The starting design was an antibody Fv set against ThiS, a thiamine biosynthesis protein from Xanthomonadales. Every structure and outcome here came from prediction, and no binding was measured.

Target sequence: MKVEVSLFGAFRDYEPAAAVTLEVPAGARVADLRSALAAHGRAHWPGFREGLLMRSAFASQTCVLGEQEHLPESGPVVVLPPVGGG

Starting design: VH: QVQLVQSGAEVKKPGASVKVSCKASGYTFTDYYMHWVRQAPGQGLEWMGTIYAELGITNYAQKFQGRVSMTRDTSTSTVYMELSSLRYEDTAVYYCARPADYDSDDDDDYGGIEFDYWGQGTLVTVSS VL: QSVLTQPASVSGSPGQSITISCTGTSSDGVDMEYVSWYQQHPGKAPKLMIYEVSKRASGVSSRFSGSKSGNTASLTISGLQAEDEADYYCFSDAPGGAGVFGGGTKLTVL

A model of the two together, with the target as the first chain:
Amino acid sequence: MKVEVSLFGAFRDYEPAAAVTLEVPAGARVADLRSALAAHGRAHWPGFREGLLMRSAFASQTCVLGEQEHLPESGPVVVLPPVGGG
Amino acid sequence: QVQLVQSGAEVKKPGASVKVSCKASGYTFTDYYMHWVRQAPGQGLEWMGTIYAELGITNYAQKFQGRVSMTRDTSTSTVYMELSSLRYEDTAVYYCARPADYDSDDDDDYGGIEFDYWGQGTLVTVSS
Amino acid sequence: QSVLTQPASVSGSPGQSITISCTGTSSDGVDMEYVSWYQQHPGKAPKLMIYEVSKRASGVSSRFSGSKSGNTASLTISGLQAEDEADYYCFSDAPGGAGVFGGGTKLTVL
């Protein structure tokens, strides 16, 4: 399935569009999306700080999603840096 | 300069709700999370949850799930925390707190959460 | 529930050094690489002293230092002074953008 990830905070610096579309398995969870985004950053973002991503939250439009929650069926997922910075 | 100014003290009966406000100034409100921390008399600090100001996305401590609601108004740069079904043990001072900027020149990891700006606190007393 | 364990109290005499510990468990997912420390005097909001284990906040005396060994963070106060008498809390972030405080330590200066 394809998931659009909206980029916020320091993640905006990697991508002019402030978003990326990633392919994940059907029925994927937040953990799978984190791994896919990490792989994307390693491949395409010079200076990618993977440690920041490992501590970042993924959210629907309303609330933070747990690591083992299923991704929303539709609509973008937001990645937010740790609650310690803007 | 960064300021967080909270609404005044409240007295509530058990079973009621309270809504505390936190008005921010001196920075770009939508760039930051706002956290809520409470402290019962003679007790320690307790993290309640956070809201990301730009999107209104929330994350609540498990203890408060189902009783707490955090909202914001970006036009007034104000965050609200509402706690429902109040009990005597909810008597506490409630603080809003803003996390620090990333300002480390060492740069390889982004830091954890640290609160360098605090509101003055709002005493909520639950009494019959 | 606090998953960061602090001693309830510590004491020292003026001029001595004291250390306050903060021990996490990996079972609750706290990240001991990102511990911060707060000082709170009675009736006041907490004040950030140390962040990211060992970095001093702006304007904080060099008498305050932080360190970590394994899953225990430590706040050390050297040259103890009467105004250091306060409550001290550690804090760490947890998965999903959450955070948790330690139970607090009352420091008495004798």
């Amino acid at each position: 399935m394809k998931v659009e990830v909206s980029l916020f905070g320091a993640f905006r610096d990697y991508e002019p569009a402030a978003a990326v579309t990633l392919e994940v398995p059907a029925g994927a969870r937040v953990a799978d999306l984190r791994s896919a985004l990490a792989a994307h950053g390693r491949a395409h973002w010079p200076g990618f700080r993977e440690g920041l991503l490992m501590r970042s939250a993924f959210a629907s439009q309303t609330c933070v999603l747990g690591e083992q929650e299923h991704l929303p069926e539709s609509g973008p997922v937001v990645v937010l840096p740790p609650v310690g910075g803007g | 300069q960064v300021q967080l100014v909270q609404s005044g003290a409240e007295v509530k009966k058990p079973g009621a709700s309270v809504k505390v406000s936190c008005k921010a100034s001196g920075y770009t409100f939508t760039d930051y999370y706002m956290h809520w921390v409470r402290q019962a008399p003679g007790q320690g600090l307790e993290w309640m949850g956070t809201i990301y100001a730009e999107l209104g996305i929330t994350n609540y401590a498990q203890k408060f799930q189902g009783r707490v609601s955090m909202t914001r108004d970006t036009s007034t740069s104000t965050v609200y925390m509402e706690l429902s079904s109040l009990r005597y043990e909810d008597t506490a001072v409630y603080y809003c707190a803003r996390p620090a900027d990333y300002d480390s020149d060492d740069d390889d990891d982004y830091g954890g959460i640290e609160f360098d700006y605090w509101g003055q606190g709002t005493l909520v007393t639950v009494s019959s | 529930q606090s998953v960061l364990t602090q001693p309830a109290s510590v004491s020292g005499s003026p001029g001595q050094s004291i250390t306050i510990s903060c021990t996490g468990t990996s079972s609750d997912g706290v990240d001991m690489e990102y511990v911060s420390w707060y000082q709170q005097h009675p009736g006041k909001a907490p004040k950030l002293m140390i962040y990211e284990v060992s970095k001093r906040a702006s304007g904080v005396s060099s008498r305050f230092s932080g360190s970590k060994s394994g899953n225990t963070a430590s706040l050390t106060i050297s040259g103890l002074q009467a105004e250091d008498e306060a409550d001290y809390y550690c804090f760490s972030d947890a998965p999903g953008g959450a955070g948790v405080f330690g139970g607090g330590t009352k420091l008495t200066v004798l």

Numbering runs sequentially along each chain; antibody residues are marked heavy or light, and the rest belong to the target. Heavy CDR-H2 covered Phe8, Val78 and Leu80, made a salt bridge to Arg12, and paired its backbone with Thr62 and Val64. Heavy CDR-H3 reached Arg49, Leu52 and Val83, while light Tyr34 rested on Arg55.

The first mutant was heavy Y32D+D107I+Y110I. Heavy Tyr32 had no steady contact, heavy Asp107 made a backbone hydrogen bond to Arg49, and heavy Tyr110 lay on Leu52. It ranked level with the start, which remained the current lead. Heavy Ile110 met Ala10 and Leu52 and made its own backbone bond to Arg49, perhaps offsetting the one lost next door.

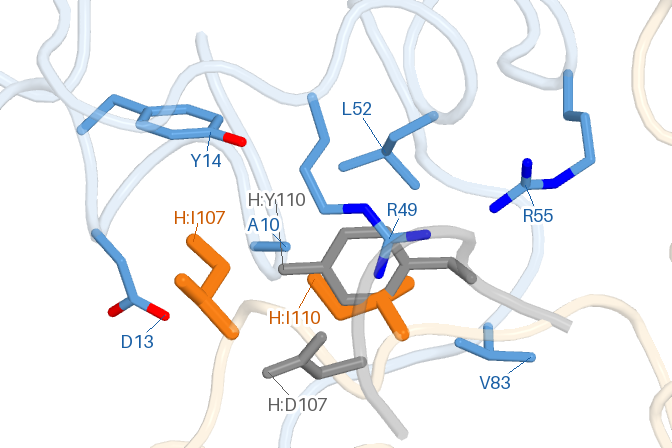
Heavy Y110I and D107I near Ala10, Arg49 and Leu52, with old side chains gray, new ones orange and target residues blue. Each close-up shows one of several predicted models, with close polar atoms joined by dashes; a bond that most other predictions lack is treated as absent in the text.

In heavy P99S+Y102L+G111K, the replacements removed a proline resting on Val83, a tyrosine grazing Leu52, Gly84 and Gly85, and a glycine near Arg55 and Pro82. This was predicted to weaken binding. No reliable pose emerged, so repulsion between the lysine and Arg55 was only a guess.

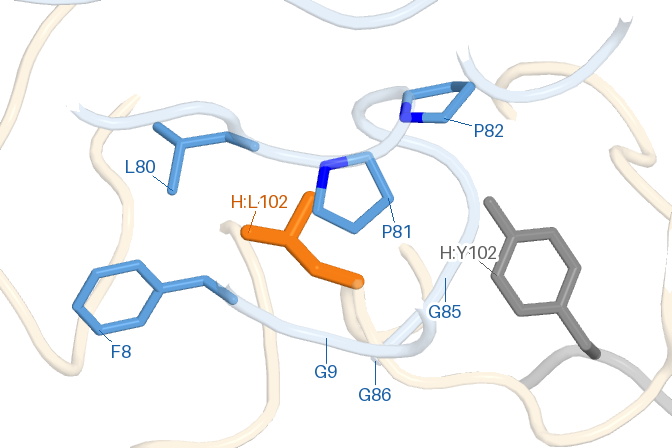
Heavy Y102L laid onto the earlier pose, near Leu80, Pro82 and Gly85.

Heavy P99L+D101T+D107L revisited that proline, along with the aspartates that brushed Gly84 and bonded to Arg49. The prediction was essentially unchanged. Heavy Leu99 still covered Val83, and heavy Leu107 kept the Arg49 bond, as a backbone interaction can despite a new side chain.

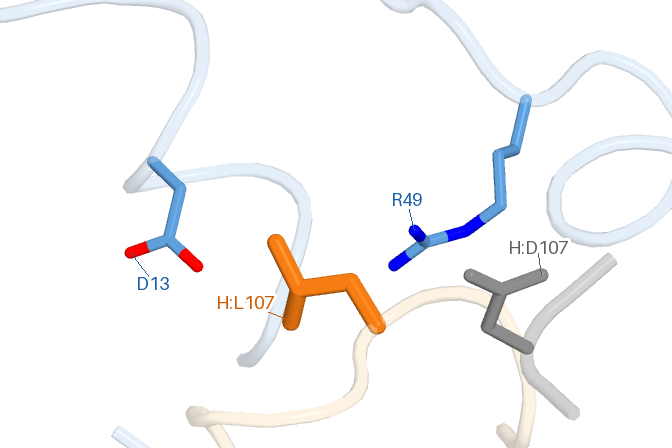
Heavy D107L near Asp13 and Arg49, with the old binder laid onto the new pose.

Heavy Y110F+G111Q+I113V changed the tyrosine on Leu52 and residues skimming Arg55, Pro82 and Val83. It came out neither ahead nor behind. Heavy Phe110 settled on Gly51 and Arg55 while heavy Pro99 left Val83, apparently an even trade.

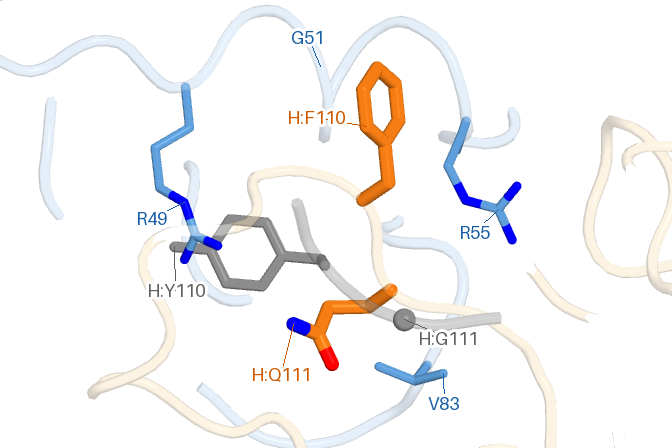
Heavy Y110F and G111Q near Gly51, Arg55 and Val83, with the old binder laid onto the new pose.

Over in CDR-H2, heavy Y52N+T58Q replaced the tyrosine on Leu80 and the threonine paired with Thr62 and Val64. The ranking held about steady. Heavy Asn52 touched Phe8 and the pairing faded, but a new backbone bond between light Gly96 and Arg55 may have compensated.

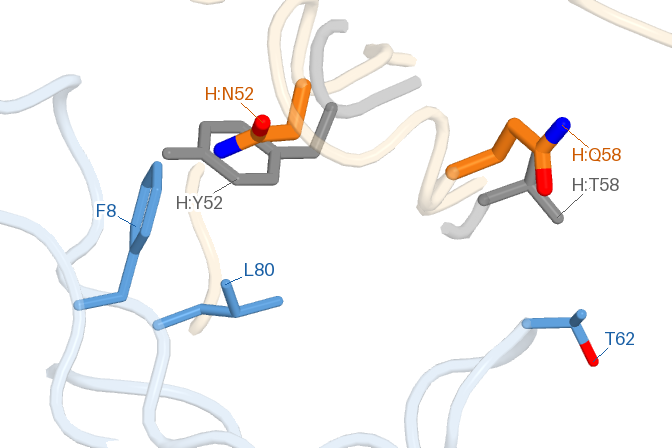
Heavy T58Q and Y52N beside Phe8, Thr62 and Leu80.

Next came heavy L55I+Y102D. The leucine had covered Phe8 and Val78, and the tyrosine had only grazed Leu52 and the terminal glycines. The pair was predicted to stabilize the complex and became the current lead. Heavy Ile55 stayed on Phe8, while heavy Asp102 formed a salt bridge with Arg49, lay against Val83 and bonded backbone to backbone with Gly84. Charge pairing offered a plausible reason, though neither replacement was tried alone.

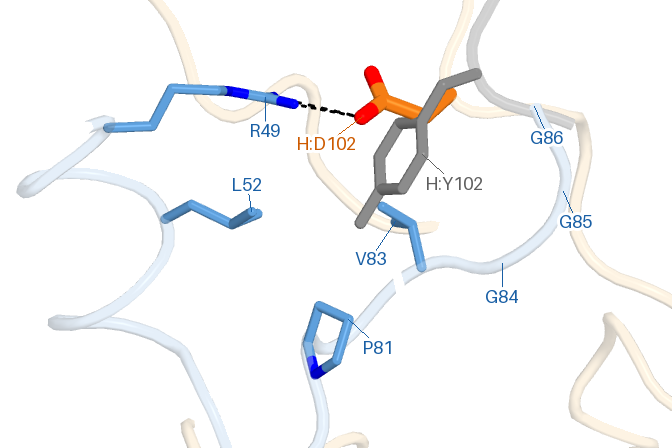
Heavy Y102D among Arg49, Val83 and Gly84.

On that new background, heavy Y52H+E114S altered the ring on Leu80 and a glutamate with no steady target contact. This mutant ranked lower. Heavy His52 still reached Leu80, but heavy Ile57 slipped off Val78, so a smaller, more polar ring may have supported this hydrophobic patch less well.

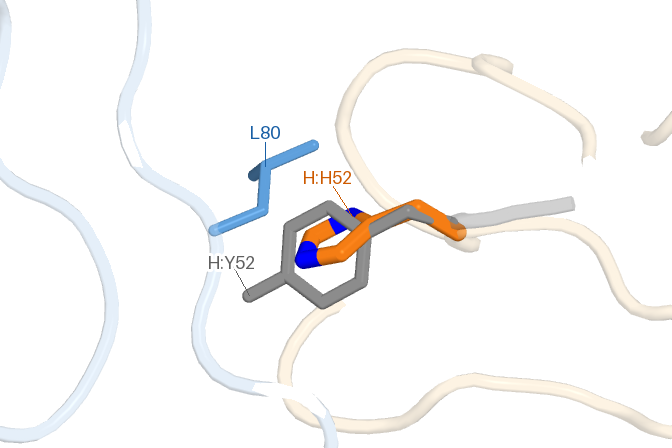
Heavy Y52H beside Leu80.

Heavy Y52H+I55L combined the same replacement over Leu80 with a return to leucine for the isoleucine on Phe8. It was expected to be a weaker binder than the current lead. Both residues kept their partners, but heavy Ile57 again left Val78, heavy Tyr32 left Gly85, and heavy Glu54 lost its salt bridge to Arg12. The cost seemed to fall on other residues.

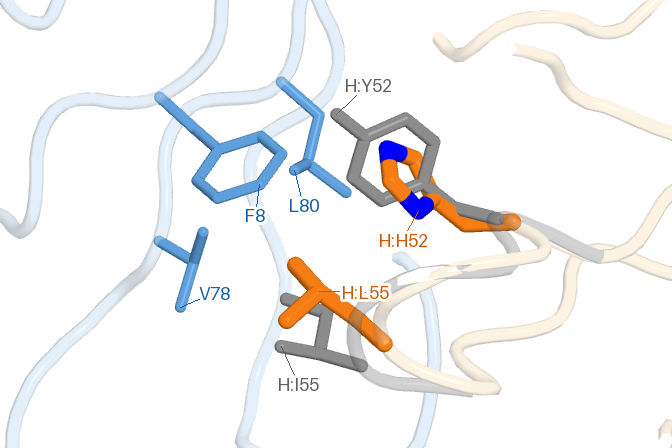
Heavy I55L and Y52H near Phe8, Val78 and Leu80.

Heavy E54Y+I57K+I113Y replaced the glutamate touching Phe8 and Arg12, the isoleucine nestled among Ala59, Thr62, Cys63, Val78 and Leu80, and another isoleucine skimming Pro82 and Val83. It was predicted to destabilize the complex severely. The model found no dependable pose. Putting a charged lysine into a largely nonpolar site was one likely cause, and losing the salt bridge another.

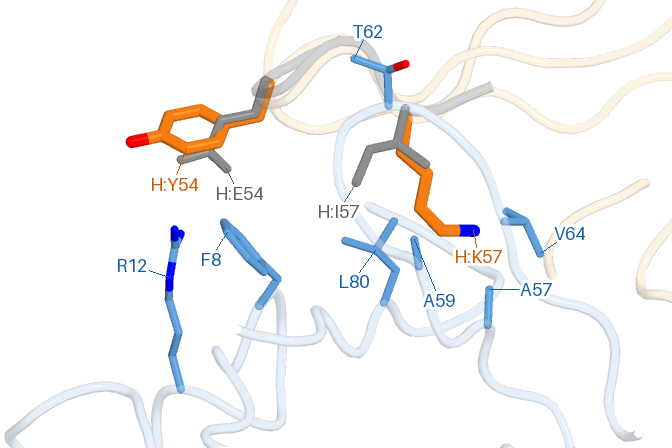
Heavy I57K and E54Y laid onto the earlier pose, near Phe8, Arg12, Ala59 and Leu80.

With heavy T58F+Y110D, the old threonine lay loosely along Thr62 to Val64, and the old tyrosine covered Leu52, Arg55 and Pro82. The mutant came out behind in the prediction. Heavy Phe58 restored the backbone pairing, and heavy Asp110 met Gly51 and made a backbone bond to Arg55. However, Leu52 and Pro82 lost the ring and heavy Asp102 lost its Gly84 bond, which probably outweighed those gains.

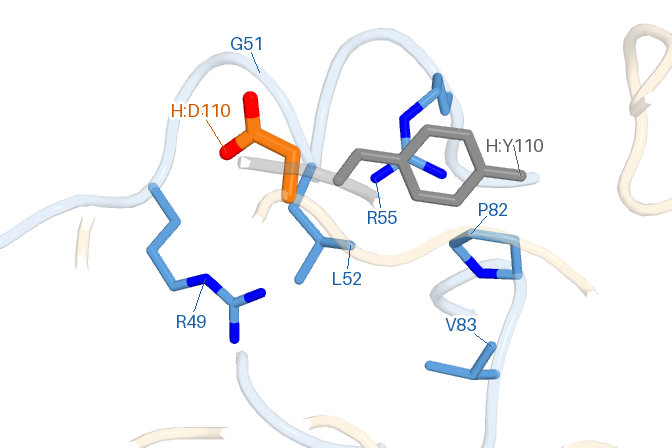
Heavy Y110D near Gly51, Leu52, Arg55 and Pro82.

Heavy Y52H+I55L, at the positions over Leu80 and Phe8, was then joined by light G97F, where a CDR-L3 glycine barely reached Pro82. This combination was predicted to strengthen binding and took over as the current lead. The pose shifted, with light Phe97 spreading across Ser56, Ala57, Leu80, Pro81 and Pro82, and heavy His52 touching both Phe8 and Leu80. Because the heavy pair alone had ranked lower, the gain could be traced to the phenylalanine, which presumably buried nonpolar surface that glycine could not.

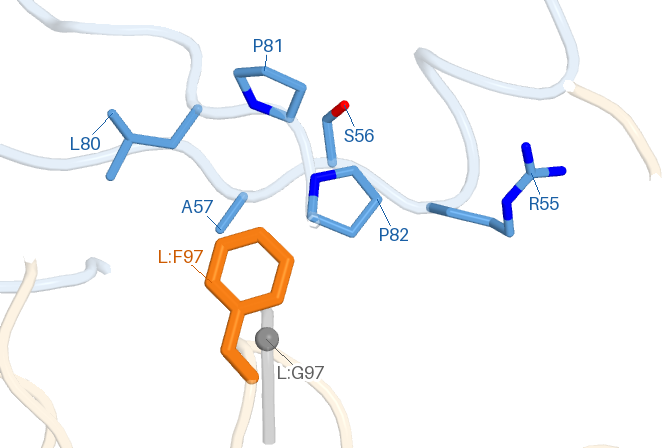
Light G97F against Ser56, Ala57, Leu80, Pro81 and Pro82.

From there, heavy L55V+G56S with light G96D changed the leucine on Phe8, a glycine near Thr62, and a glycine near Ala57 and Val64. It ranked far lower. Heavy Val55 touched Phe8 and Leu80, though heavy His52 left Phe8. Light Asp96 pressed a charge against Ala57 and Val64, which may have been costly, as may the loss of glycine flexibility.

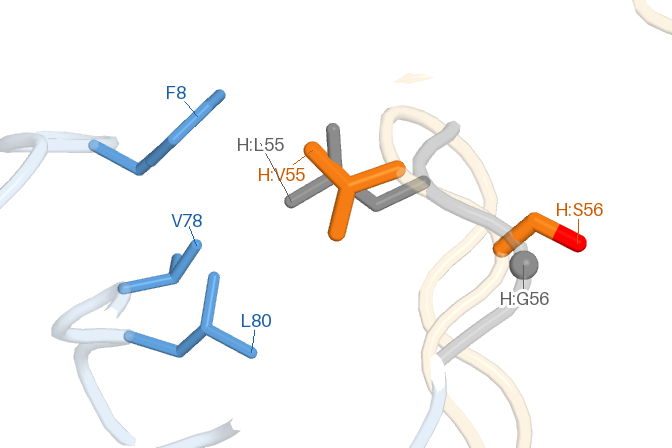
Heavy L55V and G56S near Phe8, Val78 and Leu80.

Heavy T58S with light G96A removed a methyl from the threonine bonded to Thr62 and Val64 and added one to the glycine near Ala57 and Val64. The result was expected to be a much weaker binder. The backbone pairing survived, but the side-chain bond to Thr62 disappeared and light Phe97 left Ser56. Such modest contact changes did not readily explain so large a drop.

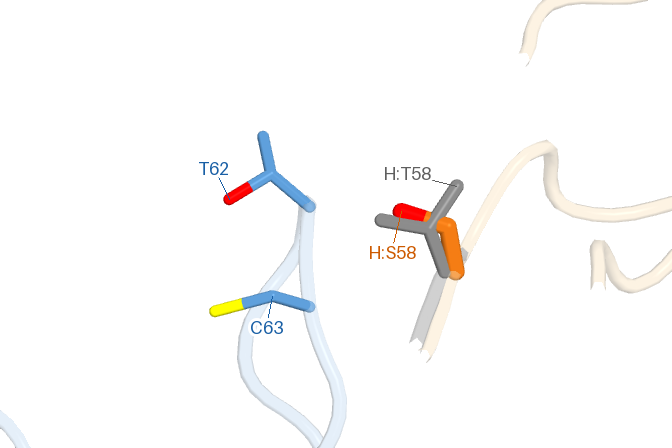
Heavy T58S beside Thr62 and Cys63.

Heavy I57L with light Y34Q+G96L replaced the isoleucine on Ala59, Thr62, Cys63 and Leu80, a tyrosine grazing Arg55, and that same glycine by Ala57 and Val64. It fell far behind in the prediction. Heavy Leu57 lost Ala59 and Leu80, light Leu96 lay on Val64 and Gly66, and heavy Thr58 came unpaired. Added bulk may have pried CDR-H2 away, and new salt bridges to Arg49 and Arg55 did not make up the loss.

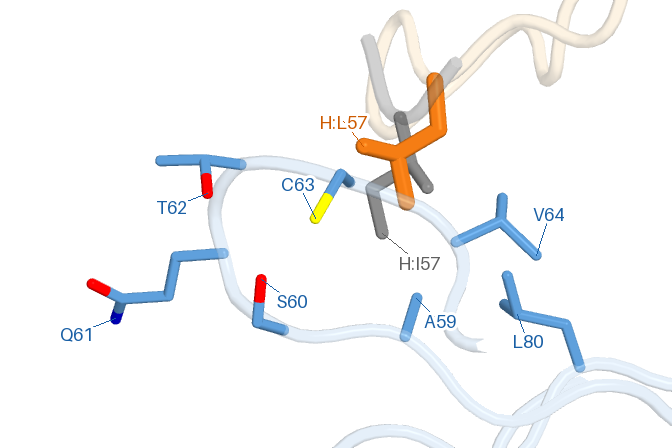
Heavy I57L near Ala59, Thr62, Cys63 and Leu80.

Heavy A100F+D107W with light F97A changed an alanine brushing Val83, the aspartate now salt-bridged to Arg49, and the ring lying across Ala57, Leu80 and the prolines. Binding was predicted to weaken. Heavy Phe100 added little, heavy Trp107 touched Arg49 without a salt bridge, and light Ala97 only grazed Ala57 and Pro82. That fitted a need for the light-chain ring, although the lost charge could also have mattered.

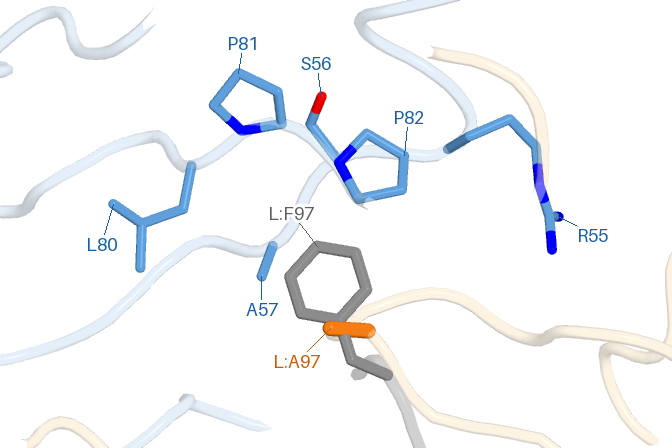
Light F97A near Ala57, Leu80, Pro81 and Pro82.

The best design overall therefore carried heavy Y52H+Y102D and light G97F, with heavy position 55 back to leucine. It ranked far higher than the start, and its predicted interface was moderately confident.

Final design: VH: QVQLVQSGAEVKKPGASVKVSCKASGYTFTDYYMHWVRQAPGQGLEWMGTIHAELGITNYAQKFQGRVSMTRDTSTSTVYMELSSLRYEDTAVYYCARPADDDSDDDDDYGGIEFDYWGQGTLVTVSS VL: QSVLTQPASVSGSPGQSITISCTGTSSDGVDMEYVSWYQQHPGKAPKLMIYEVSKRASGVSSRFSGSKSGNTASLTISGLQAEDEADYYCFSDAPGFAGVFGGGTKLTVL

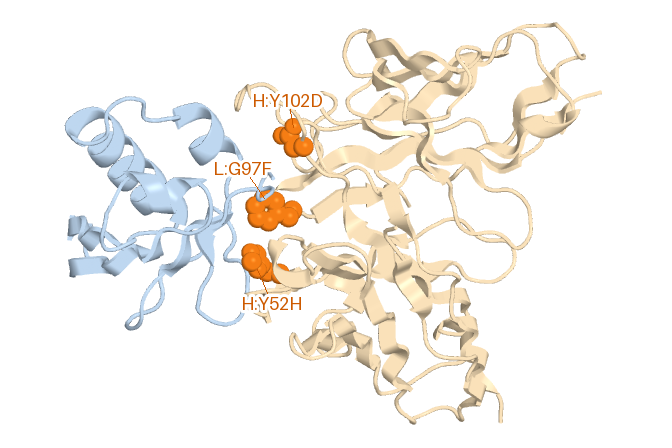
The final complex, with the target pale blue, the binder pale orange and side chains that differ from the start as orange spheres.

For this target, the predictions favored broad cover of the nonpolar surface running from Phe8 through Leu80 to Pro82. The clearest support was for a large aromatic side chain at light 97. Beside it, heavy His52, Glu54 and Leu55 covered Phe8, heavy Ile57 fitted against Ala59 and Leu80, and heavy Thr58 secured the Thr62 to Val64 backbone. Along the basic edge, the favored arrangement had an acid facing Arg49 and a ring at heavy 110 over Arg55 and Pro82. Heavy Asp107 supplied that salt bridge in the end, and heavy Asp102, though retained, was no longer a main contact.

The predictions argued against charge or altered branching at heavy 57, a small residue at light 97, and any side chain at light 96. Every mutant that gave up that glycine ranked far lower, although each carried other replacements that could have shared the blame.